The binder covers a mixed surface on an archaeal EVE domain-containing protein. One side is a charged, polar helix; the other is mostly loop and strand, with exposed isoleucines and a proline.

Target: MRYFVLNTDKRYVPGAEEAMIKNKKASAYGSRAHQIDRLRENDRIFLYSNERGIIVRGTAKGKFKEKEFTDKFHDVYDEHYMELKNFENISYNPITHEELKNITGITPSQTLIQLPDEKVAEEIWGAFSGRTK

Starting binder, 94 residues: SELEKLLAELEALQEEFNKKAAAQRGKKTFSVSKSFADKFKETASEKLDLAVLKEFLEGLKTGGGYTFEEAFNLTQEFLSDFYDKVLAKLKKEQ

Co-folded model of the target and the binder:
């Protein structure tokens, strides 16, 4: 089982994180859009917010898709995205940056990273059940 | 195609790195020289050459120089840039 962390990249694409949550998808934009092309059906994906930590988990559904994304300032980006099934949102009680670093020893520094330790990633995955109430 | 073959090799190297990283999490040291790290960055920028990644992975075995987090971050930076270049080129060939 592969586990990925997608950093929502709020700094460069206004409204992207909200759109990903609203539409239940993992997305990347512009020069980083091809990072989504690494994902395969049934990959497990965490969305990571720089301000909050891990806020979402979901399972990759089908193949990635391409579209144009228009932000709130009317700028247009190439978007690649993966629809997510079993989507769970814990934005009210996130797995914080500090918790993630304590558990994994890493900070998500790229748009998309694969968690190297599957057992640790399974623990993070399972932690959502206690936070989605 | 040659790019699809390169992607398969990259994925195999990433899996090897992930196994090594999981086995070494919590250990105190990795060994990668600064000159090797500089070569690593140059390869990511231009050549689509996995030989430097293979050398980096071998260097991680010898200890010293970098913490686990530093070594992981350097590897993820290389992989991210390499994937971007290969996948962009593959799309242009379609």
């Amino acid at each position: 089982m592969r586990y990925f962390v997608l950093n929502t990249d709020k700094r460069y694409v206004p409204g992207a994180e909200e759109a990903m949550i609203k539409n239940k998808k993992a997305s990347a934009y512009g020069s980083r859009a091809h990072q989504i092309d690494r994902l395969r059906e049934n990959d497990r994906i965490f969305l990571y917010s720089n301000e909050r930590g891990i806020i979402v988990r979901g399972t990759a559904k089908g193949k990635f898709k391409e579209k144009e994304f228009t932000d709130k300032f009317h700028d247009v980006y190439d978007e690649h995205y993966m629809e997510l099934k079993n989507f769970e949102n814990i934005s009210y009680n996130p797995i914080t940056h500090e918790e993630l670093k304590n558990i994994t020893g890493i900070t998500p520094s790229q748009t998309l990273i694969q968690l190297p330790d599957e057992k640790v990633a399974e623990e993070i995955w399972g932690a959502f059940s206690g936070r989605t109430k | 195609s040659e790019l699809e073959k390169l992607l398969a090799e990259l994925e195999a190297l990433q899996e090897e790195f992930n196994k090594k990283a999981a086995a070494q999490r919590g250990k105190k040291t990795f060994s990668v020289s600064k000159s090797f790290a500089d070569k690593f960055k140059e390869t990511a920028s231009e050549k689509l050459d996995l030989a430097v990644l293979k050398e980096f992975l071998e260097g991680l075995k010898t200890g010293g120089g970098y913490t686990f987090e530093e070594a992981f971050n350097l590897t993820q930076e290389f992989l991210s840039d390499f994937y971007d270049k290969v996948l962009a080129k593959l799309k242009k060939e379609q």

Every structure and binding outcome here is computed, not measured. Each variant is built on and compared with the template, the best design so far. Mutated residues are always the binder's, and the partners they touch are the target's.

Q: A21 and A22, in helix 1, rest against target P116 and D117. E69, in helix 4, salt-bridges K101 and hydrogen-bonds T107. Is this binder improved by A21N+A22M+E69Q?

A: It appears not; predicted binding worsens sharply, with no reliable pose. Losing the charge facing K101 could contribute, as could crowding in helix 1.

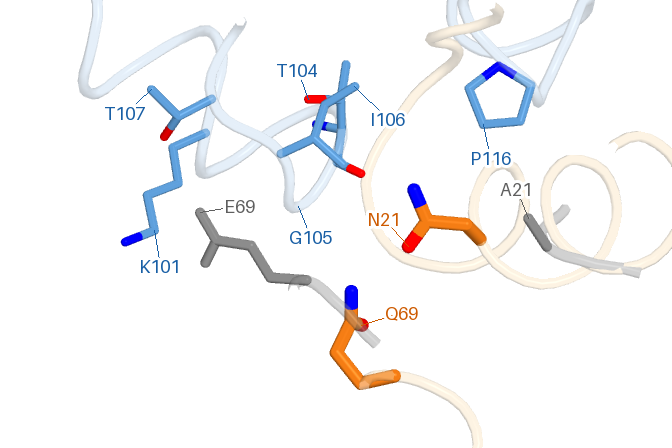
E69Q and A21N overlaid on the earlier pose near target K101, T107 and P116, with old side chains gray, new ones orange and target residues blue. Each close-up shows one of several predicted models, with close polar atoms joined by dashes; the text goes by what most predictions agree on, which may be fewer bonds.

Q: N18, in helix 1, hydrogen-bonds target Q114 and touches P116. Does N18I reduce the binder's affinity?

A: Yes, predicted affinity drops steeply, and the binder's placement becomes uncertain. Isoleucine's side chain cannot hydrogen-bond, which suggests the link to Q114 matters.

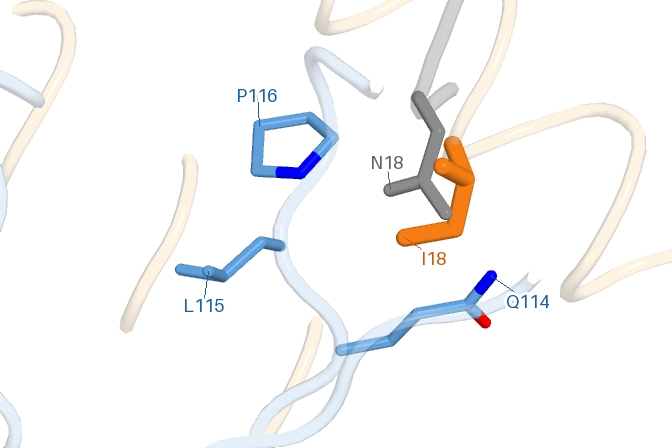
N18I beside target Q114 and P116.

Q: In helix 4, F72 lies against target I106, I113 and P116, and E77 grazes Q110. S80 also touches Q110, while its backbone hydrogen-bonds Q35. Does F72W+E77T+S80N help or hurt?

A: It hurts, in the model, and no dependable pose emerges. Tryptophan may be too bulky here, though the mutations cannot be separated.

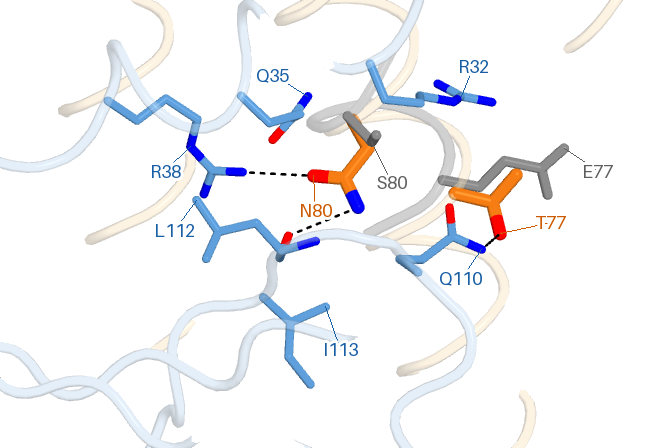
S80N and E77T near target Q35 and Q110.

Q: E69 links to target K101 and T107. Further along helix 4, Y83 leans on R38, and L87 on H34 and D37. Does E69L+Y83N+L87A weaken binding?

A: Yes, predicted binding is far weaker, with no settled pose. A salt bridge and contact area are probably lost together.

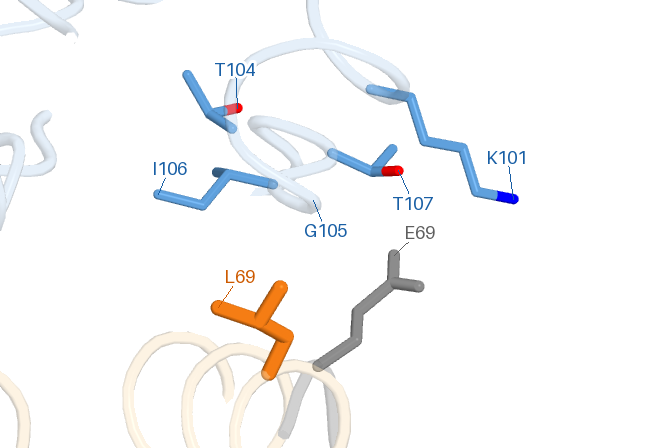
E69L near target K101 and T107.

Q: F72 covers the target's hydrophobic patch, S80 meets Q35 and Q110, and L87 meets H34 and D37. Is this binder improved by F72W+S80T+L87M?

A: It appears not; modelled binding worsens and the pose is unclear. Tryptophan at 72 is again a suspect, but again has company.

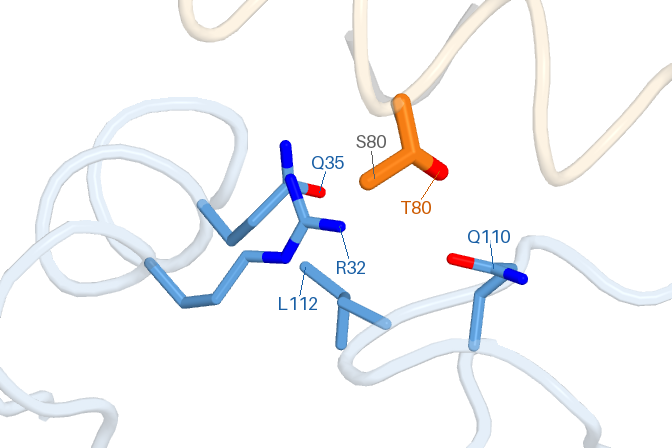
S80T near target Q35 and Q110.

Q: F72's ring sits among target I106, I113 and P116. Does F72H alone reduce affinity?

A: Yes, the prediction is much poorer, without a trustworthy pose. Histidine is smaller and more polar, likely a poor match for these nonpolar neighbors.

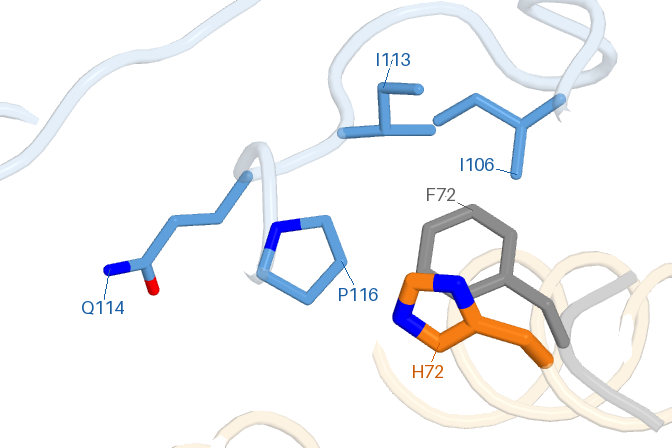
F72H overlaid on the earlier pose, by target I106, I113 and P116.

Q: E69 pairs with target K101 and T107, E77 brushes Q110, and L87 touches H34 and D37. Does E69S+E77D+L87A help or hurt?

A: It is predicted to hurt badly, leaving no clear docking position. All three side chains shrink, and serine cannot replace the salt bridge, so the cause may be shared.

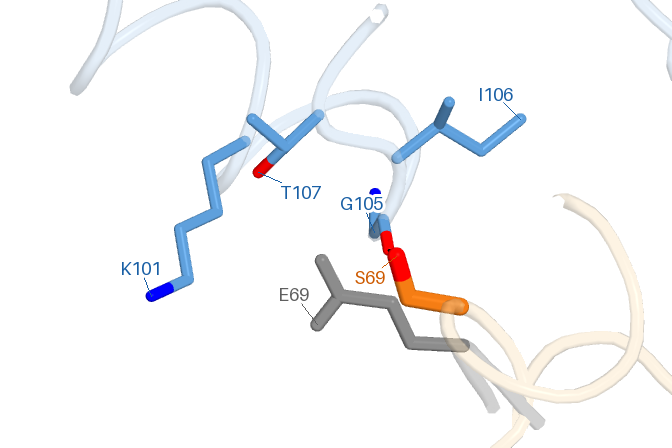
E69S near target K101 and T107.

Q: E69 reaches target K101 and T107 with its carboxylate. Does E69D weaken binding?

A: No, it strengthens predicted binding. D69 keeps the salt bridge, hydrogen-bonds both the side chain and backbone of T107, and nestles against I106. Binder N73 also gains a bond to T107's backbone. The shorter acid seems to fit this loop more snugly, and E69D joins the template.

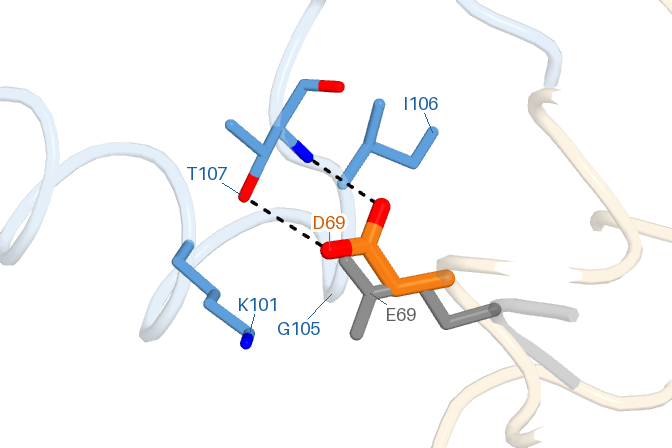
E69D with target K101, I106 and T107.

Q: E15, in helix 1, has no lasting target contact. S80's backbone bonds to Q35, and L87 touches H34. Is this binder improved by E15P+S80P+L87M?

A: It appears not; computed binding is far worse, with no credible pose. Proline lacks a backbone NH and may distort both helices.

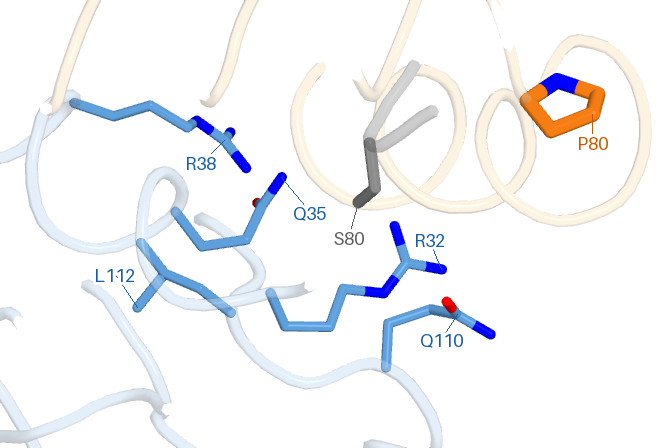
S80P overlaid on the earlier pose, near target Q35 and Q110.

Q: In helix 4, E77 touches target Q110, L87 touches H34, and A88 only skims H34. Does E77Q+L87K+A88E reduce affinity?

A: No, it raises predicted affinity. K87 stays against H34 and salt-bridges D37, E88 hydrogen-bonds H34, and Q77 still meets Q110, although binder K91 loses its bridge to target E66. Charged side chains plausibly suit this polar helix better. All three mutations enter the template.

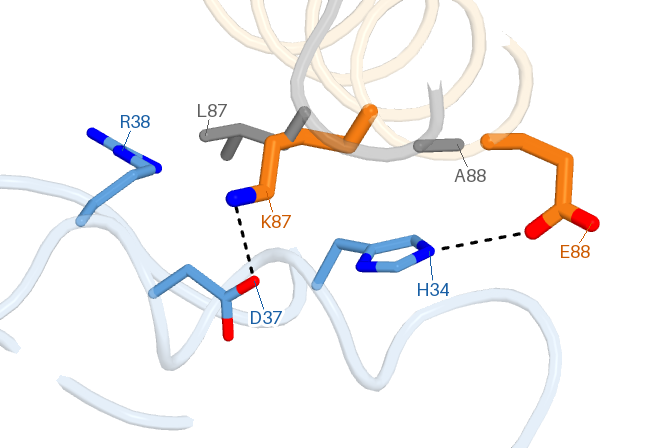
L87K and A88E facing target H34 and D37.

Q: E11, in helix 1, now only grazes target R40, and E15 has no regular partner. F68, in helix 4, lies over G105 and I106. Does E11Q+E15D+F68M help or hurt?

A: It hurts the prediction severely, and the pose becomes unreliable. Losing F68's flat ring is a plausible cause, though not an isolated one.

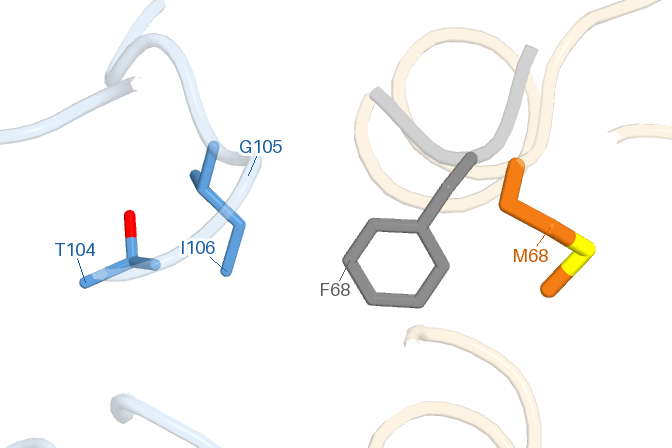
F68M overlaid on the earlier pose, by target G105 and I106.

Q: A22 sits against target P116 and D117. Does A22Y weaken binding?

A: Yes, according to the model. Y22 keeps both partners and reaches V120, but binder N18 loses its bond to Q114 and A21 leaves P116. The large ring may nudge helix 1 out of place.

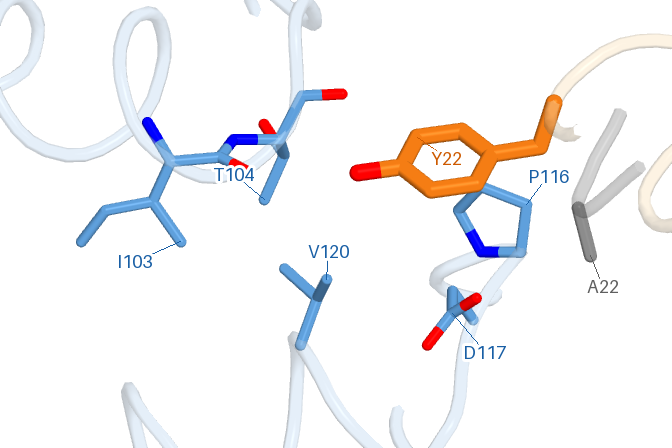
A22Y near target P116, D117 and V120.

Q: Next door, A21 touches target P116. Is this binder improved by A21V?

A: It appears not; predicted binding is about the same. V21 still touches P116 and binder N73 gains a bond to S109's backbone, while A22, F68 and F72 give up some packing. These shifts may cancel, and the template keeps alanine.

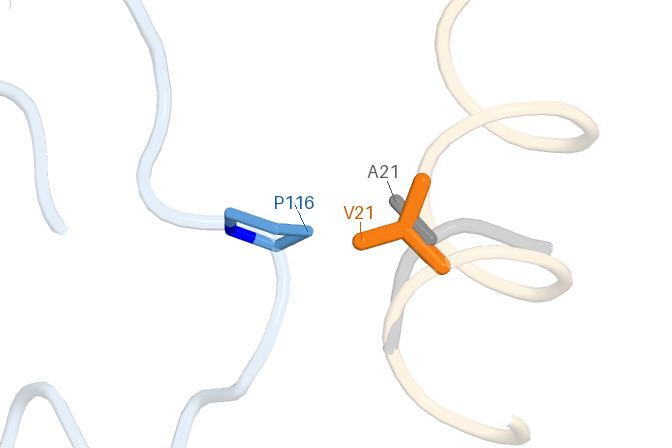
A21V beside target P116.

Q: A21 touches target P116, D69 holds K101 and T107, and D84, in helix 4, hydrogen-bonds Q35. Does A21L+D69Y+D84Q reduce affinity?

A: Yes, expected affinity falls a long way, with no convincing pose. Tyrosine probably cannot fill aspartate's compact, charged role, though the other mutations may contribute.

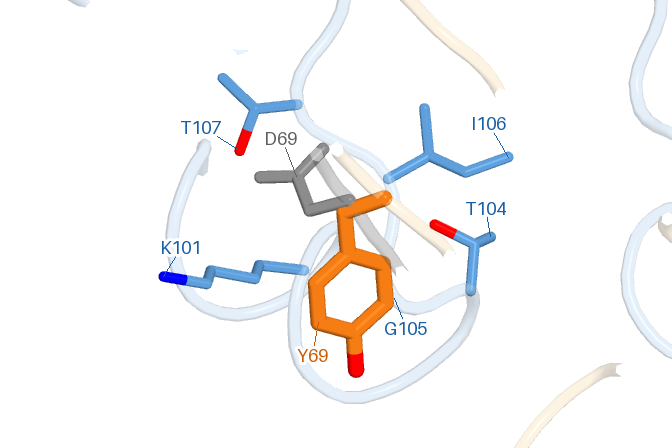
D69Y near target K101, I106 and T107.

Q: D69 salt-bridges target K101, touches I106 and hydrogen-bonds T107. Does D69H alone help or hurt?

A: It hurts greatly in the prediction, and the binder finds no definite position. Histidine can hydrogen-bond but is bulkier and lacks the negative charge, supporting the case for a small acid.

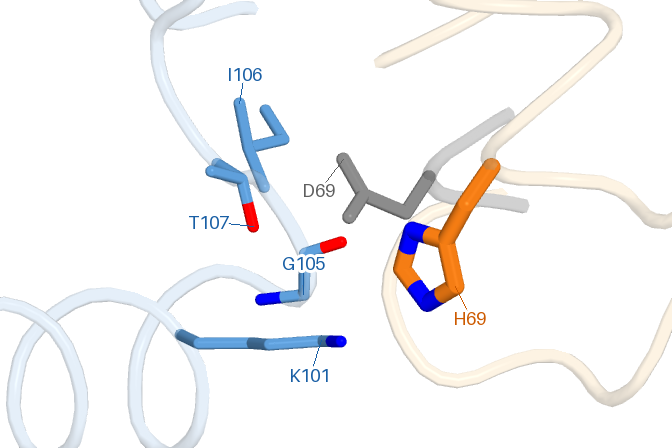
D69H overlaid on the earlier pose, by target K101 and T107.

Q: D69 engages target K101 and T107, F72 covers the hydrophobic patch, and K87 touches H34 and bridges to D37. Does D69E+F72M+K87G weaken binding?

A: Yes, modelled binding is far weaker and the pose is doubtful. Glutamate already fared worse than aspartate at 69, and losing an aromatic ring and a salt bridge likely adds to the cost.

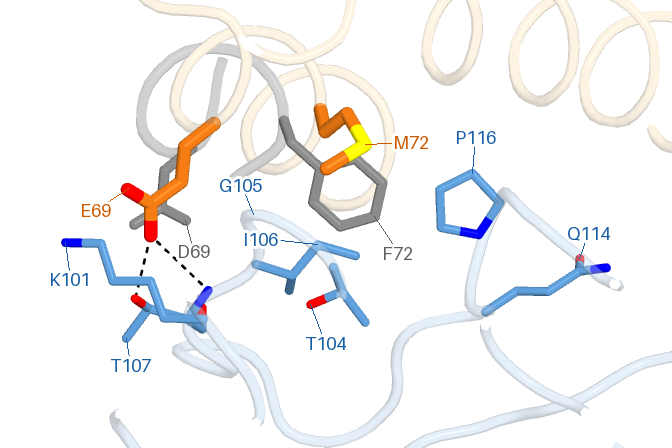
D69E and F72M near target K101, I106, T107 and P116.

Q: L10, in helix 1, and A51, in helix 3, make no persistent target contact, while Q77 touches Q110. Is this binder improved by L10E+A51G+Q77E?

A: It appears so, computationally. E10 forms a salt bridge with target R38, E77 still touches Q110, and G51 has no steady partner. The new charge pair is the likeliest explanation, but is not tested alone. All three mutations pass into the template.

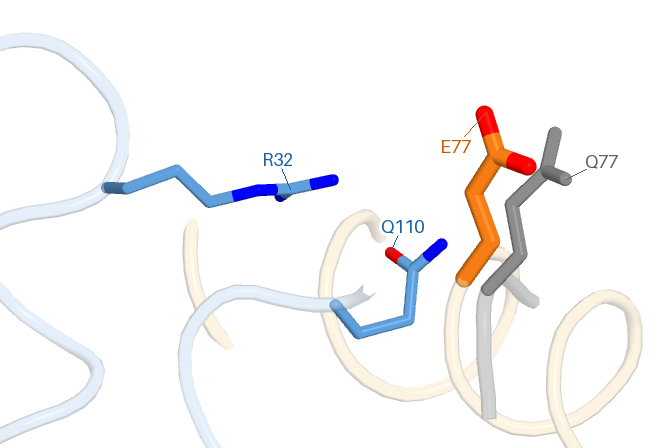
Q77E near target R32 and Q110.

Q: Q14, in helix 1, makes only glancing contact with target R38. Does Q14G reduce affinity?

A: Yes, predicted affinity drops markedly. G14 has no stable contact, the E10 bridge to R38 disappears, and binder N73 loses its bonds to S109. Glycine may loosen the helix that positions E10, so even a marginal contact residue can matter.

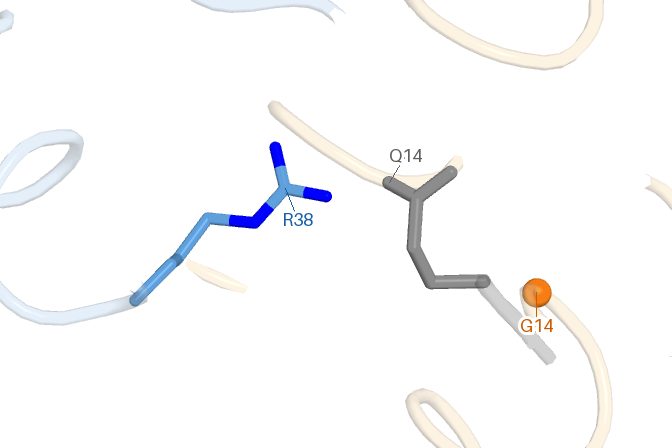
Q14G near target R38.

The best design overall carries L10E+A51G+E69D+L87K+A88E, with position 77 back at its original glutamate. It is predicted to bind far better than the start, with a confidently modelled interface.

Final binder: SELEKLLAEEEALQEEFNKKAAAQRGKKTFSVSKSFADKFKETASEKLDLGVLKEFLEGLKTGGGYTFDEAFNLTQEFLSDFYDKVKEKLKKEQ

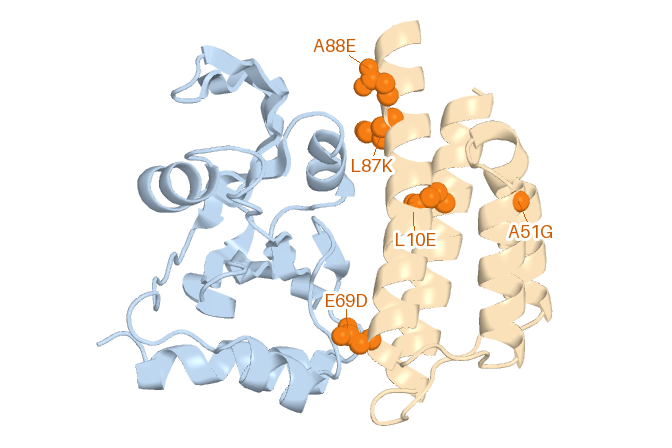
The final complex, with the target pale blue, the binder pale orange and side chains that differ from the start as orange spheres.

For this target, the predictions favor a nonpolar core bordered by well-matched polar groups. Helix 4 carries most of the interface. It needs a short acid at 69 for target K101 and T107, and does best with phenylalanine at 72 over I106, I113 and P116. Binder F68 and N73 add packing and hydrogen bonds along the same target loop.

Against the target's polar helix, the favored design places D81 and D84 at R32, Y83 and E10 at R38, K87 at D37 and E88 at H34, though none of these is tested singly. Helix 1 prefers asparagine at 18 for target Q114, with small residues near P116: alanine or valine at 21, alanine at 22.

The predictions argue against removing the charge at 69, putting histidine at 72, adding a large ring at 22 or placing glycine at 14. Prolines in the contact helices also look best avoided.